The target was a DUF1292 domain-containing protein from Lachnospiraceae.

Target sequence: MTLIELQKRLSTENHIIGSLQVECGKRTEVPDIIGIYEENGVFYVYDTNDRGGVVILDEGAEEEMTEALYRRVLKVEKRYLKKRNNI

Starting antibody Fv, numbered sequentially along each chain: VH: QVQLVQSGAEVKKPGSSVKVSCKASGGNFDVLAISWVRQAPGQGLEYLGWISPSYGATKYNEKFKGRVTITADKSTSTAYMELSSLRSEDTAVYYCARFIISGGKILRASEYWGQGTMVTVSS VL: DVVMTQSPLSLPVTLGQPASISCRSSQSLLDSDDDTQLYWFQQRPGQSPRRLIYKASIRSSGVPDRFSGSGSGTDFTLKISRVEAEDVGVYYCMQAIQQLLTFGQGTKLEIK

Folding the sequences together gives this model.
Amino acid sequence: MTLIELQKRLSTENHIIGSLQVECGKRTEVPDIIGIYEENGVFYVYDTNDRGGVVILDEGAEEEMTEALYRRVLKVEKRYLKKRNNI
Amino acid sequence: QVQLVQSGAEVKKPGSSVKVSCKASGGNFDVLAISWVRQAPGQGLEYLGWISPSYGATKYNEKFKGRVTITADKSTSTAYMELSSLRSEDTAVYYCARFIISGGKILRASEYWGQGTMVTVSS
Amino acid sequence: DVVMTQSPLSLPVTLGQPASISCRSSQSLLDSDDDTQLYWFQQRPGQSPRRLIYKASIRSSGVPDRFSGSGSGTDFTLKISRVEAEDVGVYYCMQAIQQLLTFGQGTKLEIK
């Protein structure tokens, strides 16, 4: 999918991922972010640690990286819902 | 799109050294590791080691430890692999490739590979 | 060291027929993030390796859907549903569970 399509899907699908926020299109050093951005024609999937440090998780073409971010959001949601069900 | 362009083929004598370059364009050179892999004629793929340009950290396959030196120059977006004390069994195509490494863990092998550099060691 | 074992090492296939390549690892490739650190590469004659599959089952961009990866733990399979002439080459599995990357021996796919 495109980055615009990804942003639209995530804004409408209301995933339950705790305090984590999704950043589409921008690299940021704010804690508790999972995001995607473009640099020099290449897309990067990243997250931020509790100190705002950026960790690159993947690199590639737009279609593959938007899918990678979406899969990661689903994975985080699955883990969060699993924890909640065990309480 | 990341492109990795390697230096040209080399013919070397036993006991000498070779230094292969790998120049990256596109993306961000600093954020990912550059790994080196070789392939002897008619053989499989063999991993040599990697460098993280951000941190200058290196890791080597123990088989080559002491003969392989991997370096990077961030200002030219170029990684280098030097293999010393060359032997005939070091005749191979040498590839560079991008990998994602964080906290000492490989997170992803990137799809971006260099075109390969043939190194021939003959007397 | 993680040992990667491929079979078969030589795979002659009739054009249009399915192909299957097995890869076994000496230890589990499941990481702490529930990702399986198994890769499949294709190397066409005279070319650099090309990543086909990562995380055991995810196709790289531009890889045809006739390629699929499956498996978990220590046993993995690459399947080609219908072999085409462009699929000739050597296929390698690779583990990335440890920093010392290791490859399978390769499987040479040929059209008979």

Every structure and binding outcome described here was predicted computationally, and none was measured.

## Candidate 1

The first substitution was I to L at heavy-chain position 101, a CDR-H3 site without consistent target contact. The calculation showed no preference, so the starting design remained the parent sequence. Leucine also stayed clear of the target, which probably explained the tie.

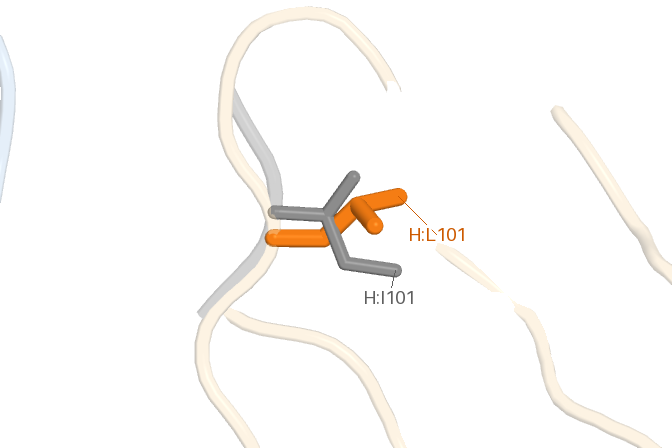
I to L at heavy-chain position 101, with the old side chain gray, the new one orange and no target residue (otherwise blue) near enough to draw. Throughout, dashed lines are the polar contacts of just the one model drawn; the discussion ignores those that don't recur across predictions.

## Candidate 2

The substitution D to Y at light-chain position 35 replaced a CDR-L1 aspartate that formed a salt bridge with target K75. It was strongly disfavored and discarded. No reliable binding pose emerged, suggesting that a bulky neutral ring could not stand in for the carboxylate beside this lysine.

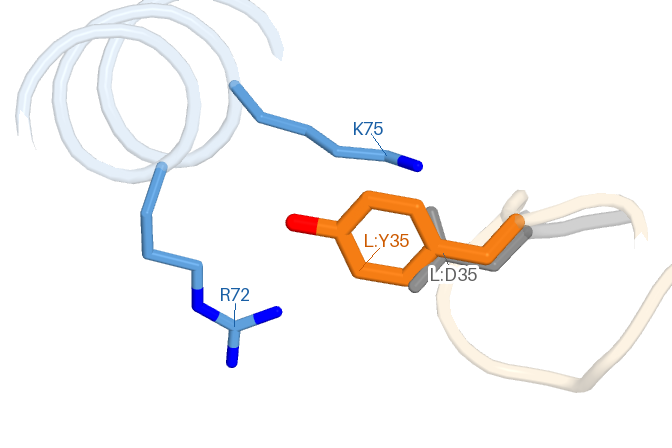
D to Y at light-chain position 35, with target R72 and K75.

## Candidate 3

Two heavy-chain CDR-H3 substitutions were combined, R to Y at position 98 and R to N at position 108. The arginines had formed salt bridges with target E59 and D58, respectively. The calculation strongly disfavored the pair, and the parent sequence stood. The antibody could not be placed with confidence. Lost charge pairing may have contributed, but the two effects were inseparable.

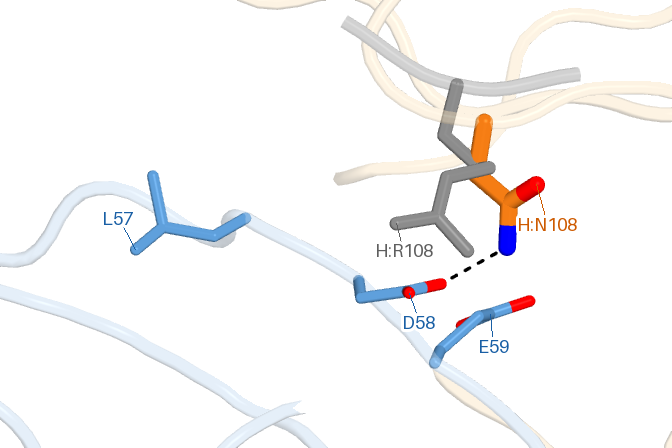
R to N at heavy-chain position 108, with target L57, D58 and E59.

## Candidate 4

In heavy-chain CDR-H3, I to H at position 100 accompanied S to R at position 110. The isoleucine had rested against target L57 and D58, and the serine had hydrogen-bonded to target E59. This candidate was heavily disfavored and dropped. Its binding mode was uncertain. Polar histidine may have spoiled the packing, or arginine may have been too large despite its complementary charge.

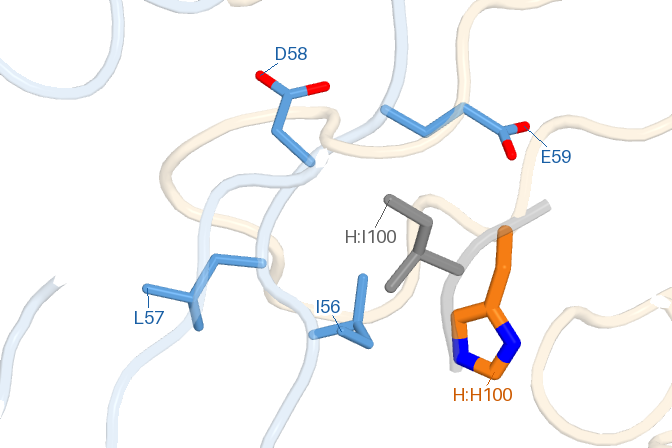
I to H at heavy-chain position 100, overlaid on the parent's pose, with target I56, L57, D58 and E59.

## Candidate 5

The substitution S to N at light-chain position 60 altered a CDR-L2 residue that grazed target E64. Neither favored nor disfavored, it was not kept. Asparagine made the same marginal contact, consistent with a peripheral site, while heavy-chain L32 gained packing against target I56.

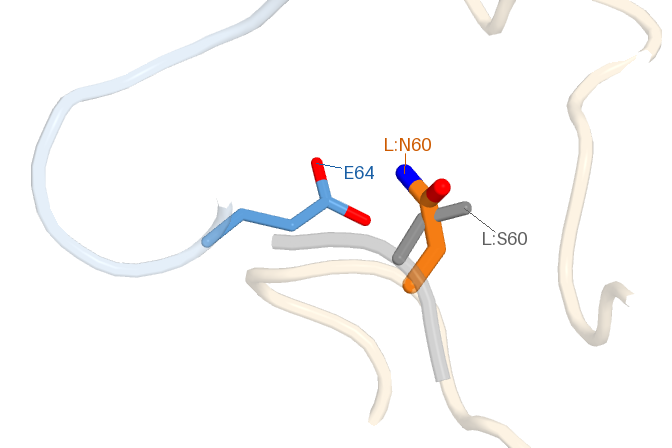
S to N at light-chain position 60, with target E64.

## Candidate 6

Next came R to V at heavy-chain position 108, where arginine both packed against target D58 and paired with its charge. The calculation favored this candidate, which became the parent sequence. Valine kept the packing without the salt bridge, perhaps because a compact side chain cost less to immobilize and desolvate. Loss of this bridge alone was therefore unlikely to explain candidate 3.

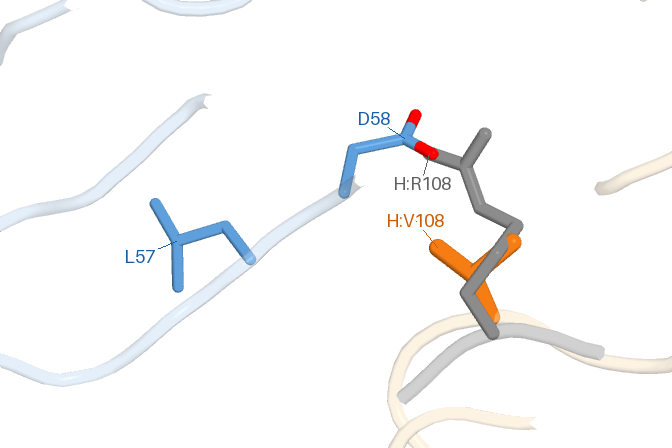
R to V at heavy-chain position 108, with target L57 and D58.

## Candidate 7

In CDR-L1, D to P at light-chain position 34 replaced the salt-bridge partner of target R79. Proline was strongly disfavored and was rejected. The prediction gave no dependable complex, possibly because proline both removed the charge and constrained the loop backbone.

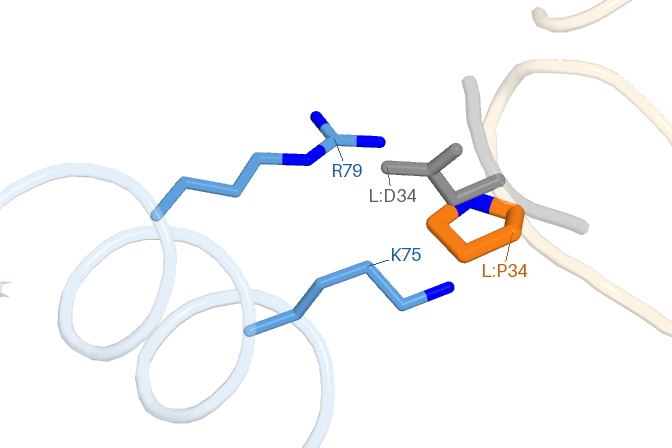
D to P at light-chain position 34, with target K75 and R79.

## Candidate 8

The adjacent substitution, D to W at light-chain position 33, affected a residue whose backbone hydrogen-bonded to target K75. The calculation disfavored it by a wide margin, and aspartate stayed. No trustworthy pose was obtained. The large indole may have displaced the loop, and the lost negative charge may also have mattered beside this basic patch.

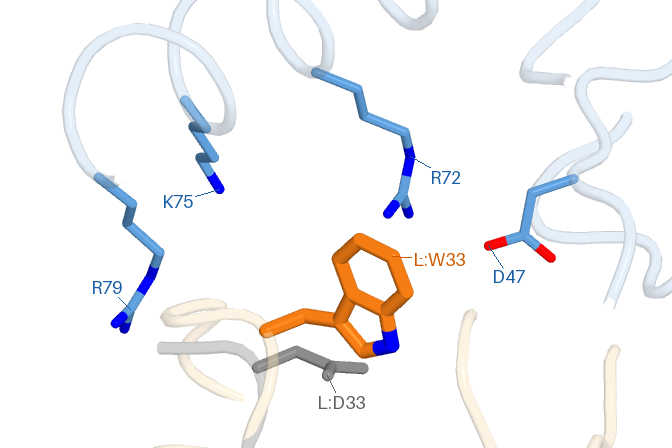
D to W at light-chain position 33, with target D47, R72, K75 and R79.

## Candidate 9

This candidate carried G to Y at heavy-chain position 27, where the CDR-H1 backbone hydrogen-bonded to target N40. It was disfavored and set aside. Tyrosine only brushed target N40 and Y44. Heavy-chain N28 lost hydrogen bonds to target E39 and Y44, and heavy-chain L32 lost contact with target E59, although light-chain Y54 gained packing and a hydrogen bond with target D58. Glycine probably allowed a close backbone approach that tyrosine could not reproduce.

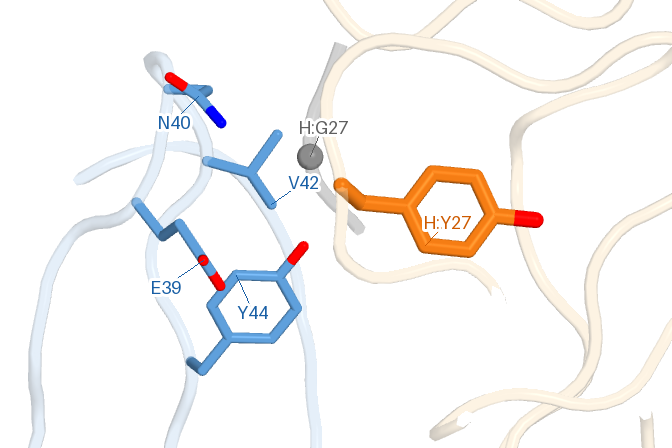
G to Y at heavy-chain position 27, with target E39, N40, V42 and Y44.

## Candidate 10

The substitution V to I at heavy-chain position 108 enlarged the residue lying against target D58. The calculation rated the two about equally, and valine was retained. Isoleucine made the same contact, so the extra carbon apparently added little.

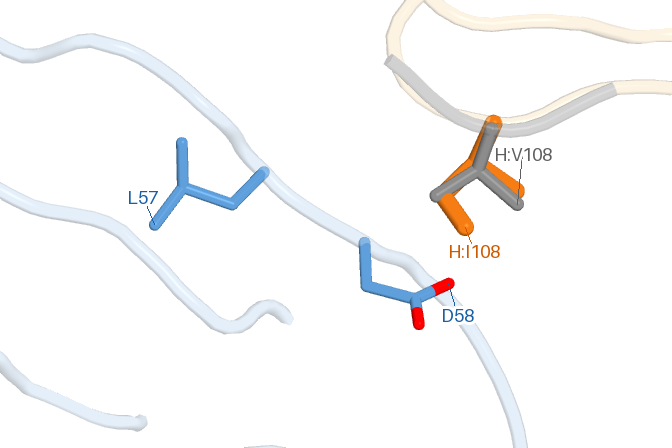
V to I at heavy-chain position 108, with target L57 and D58.

## Candidate 11

In CDR-H1, L to V at heavy-chain position 32 shortened a side chain that contacted target E59. Valine was favored and entered the parent sequence. It preserved that contact, while heavy-chain I100 gained packing against target L57. The smaller residue may have let CDR-H3 settle closer to the target strand.

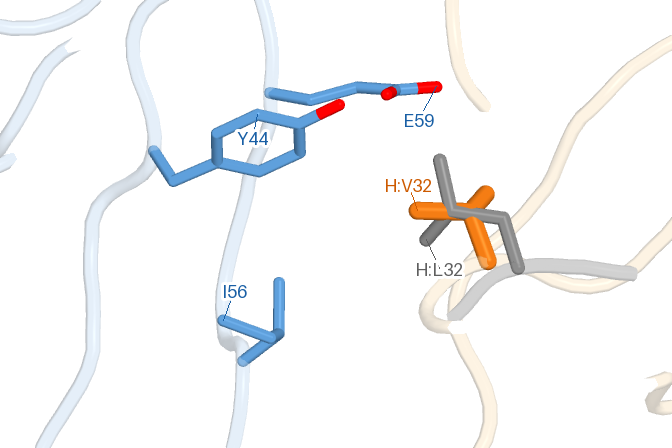
L to V at heavy-chain position 32, with target Y44, I56 and E59.

## Candidate 12

The substitution L to I at heavy-chain position 107 reshaped a CDR-H3 residue packed against target L57. The outcome was essentially unchanged, so leucine stayed. Isoleucine maintained the hydrophobic contact, which may have sufficed even though heavy-chain I100 no longer reached target L57.

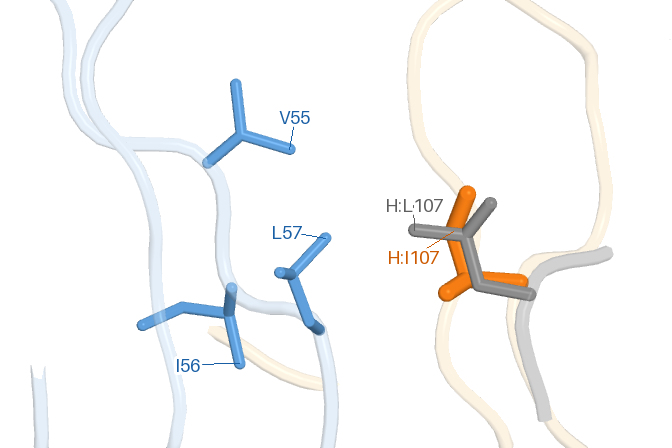
L to I at heavy-chain position 107, with target V55, I56 and L57.

## Candidate 13

A reversion, V to L at heavy-chain position 32, was paired with I to N at light-chain position 58 in CDR-L2. The valine had contacted target E59, and the isoleucine had lain against target R71. The pair was strongly disfavored and discarded. No convincing pose was found. Because earlier parents held a pose with heavy-chain L32, asparagine was the likelier cause, perhaps by removing nonpolar packing along the target arginine.

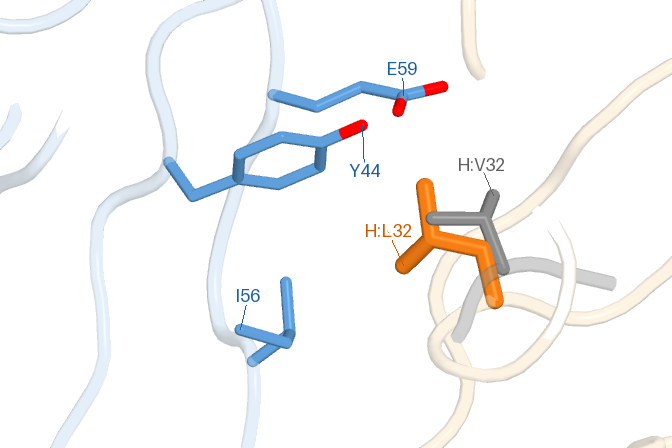
V to L at heavy-chain position 32, with target Y44, I56 and E59.

## Candidate 14

In heavy-chain CDR-H1, V to T at position 31 was combined with V to L at position 32. The former valine had packed against target Y44 and I56, and the latter against target E59. The calculation disfavored the combination, and both valines remained. Threonine made no lasting contact, leucine still met target E59, and heavy-chain I100 lost target L57. A hydroxyl may have suited the hydrophobic patch poorly, but the reversion alone could have explained the outcome.

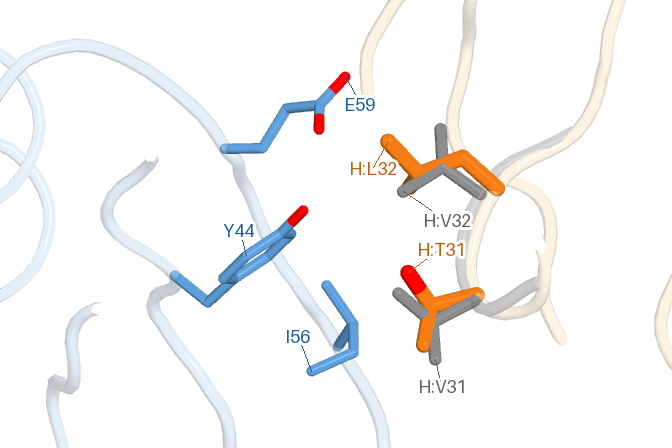
V to T at heavy-chain position 31 and V to L at position 32, with target Y44, I56 and E59.

## Candidate 15

Heavy-chain CDR-H3 received F to L at position 99 and S to Y at position 102. The phenylalanine had no persistent target contact, and the serine only skimmed target V55. Favored by the calculation, this candidate became the parent sequence. Tyrosine packed against target V55, leucine stayed off the target, and light-chain Y54 gained a hydrogen bond to target D58. The ring's added contact surface offered a plausible explanation, although neither substitution was tested alone.

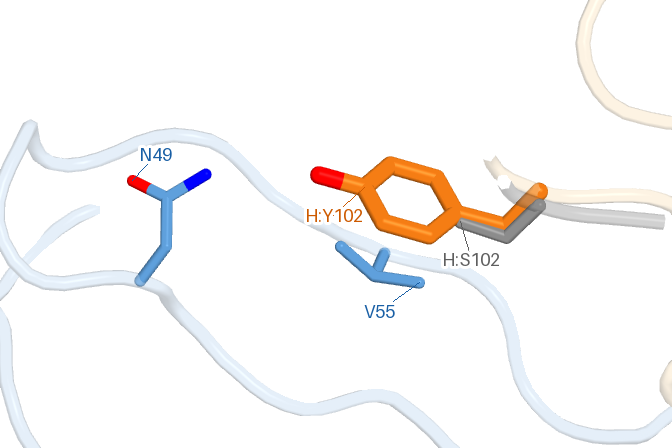
S to Y at heavy-chain position 102, with target N49 and V55.

## Candidate 16

The substitution E to K at heavy-chain position 111 reversed a negative CDR-H3 charge lying near target E64. The calculation was indifferent, and lysine was not adopted. It formed a salt bridge with target E64, while light-chain Y54 lost its hydrogen bond to target D58. These effects may have offset each other.

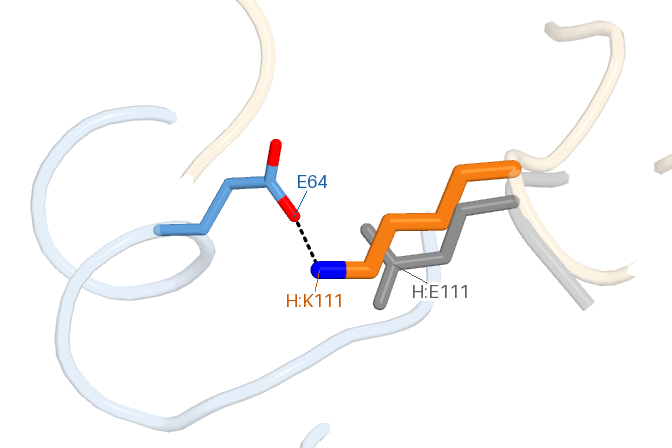
E to K at heavy-chain position 111, with target E64.

## Candidate 17

In CDR-L1, D to E at light-chain position 34 lengthened the side chain paired with target R79. Neither residue was clearly favored, leaving the parent sequence in place. Glutamate made only glancing contact with target K75 and R79. The salt bridge thus appeared dispensable, suggesting that proline in candidate 7 had suffered from its backbone constraint or lack of charge.

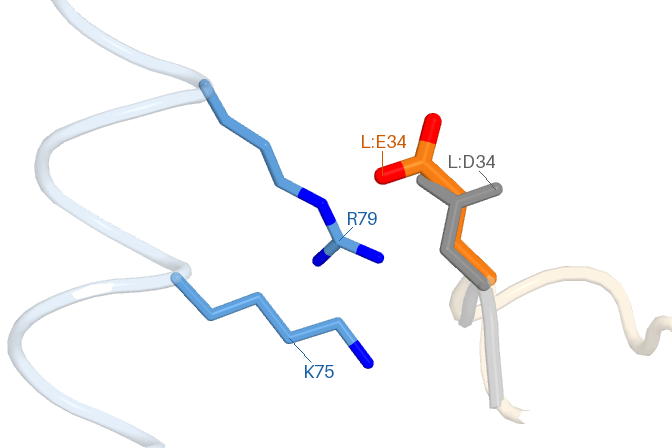
D to E at light-chain position 34, with target K75 and R79.

## Final design and target preferences

Candidate 15 was the best design and was strongly favored over the start. It carried four heavy-chain substitutions: L to V at position 32, F to L at position 99, S to Y at position 102 and R to V at position 108. Its interface was predicted with confidence.

Final sequence: VH: QVQLVQSGAEVKKPGSSVKVSCKASGGNFDVVAISWVRQAPGQGLEYLGWISPSYGATKYNEKFKGRVTITADKSTSTAYMELSSLRSEDTAVYYCARLIIYGGKILVASEYWGQGTMVTVSS VL: DVVMTQSPLSLPVTLGQPASISCRSSQSLLDSDDDTQLYWFQQRPGQSPRRLIYKASIRSSGVPDRFSGSGSGTDFTLKISRVEAEDVGVYYCMQAIQQLLTFGQGTKLEIK

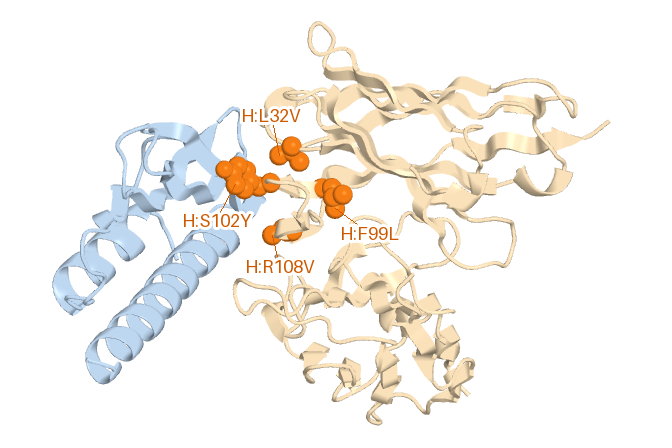
The final complex, with the target pale blue, the antibody pale orange and the substituted side chains as orange spheres.

The predictions favored a binder that covered the target strand from V55 to E59 with largely hydrophobic side chains: heavy-chain V31, I100, Y102 (tested only with L99), leucine or isoleucine at 107, and valine or isoleucine at 108. Valine was preferred to leucine at heavy-chain position 32. Heavy-chain R98 and S110 supplied polar partners for target E59, and heavy-chain G27 bonded through its backbone to target N40. On the target's helical surface, the favored designs kept acidic light-chain residues at positions 33 to 35 beside target K75 and R79, nonpolar light-chain I58 against target R71, and light-chain R51, Y54 and S61 around target E64.

The predictions argued against large aromatics at heavy-chain position 27 and light-chain positions 33 and 35, proline at light-chain position 34, and probably asparagine at light-chain position 58. The heavy-chain pairs Y98 with N108 and H100 with R110 were also strongly disfavored. Salt bridges alone were a poor guide to predicted binding, since adding one at heavy-chain position 111 brought no gain and valine improved on the arginine that made one at heavy-chain position 108.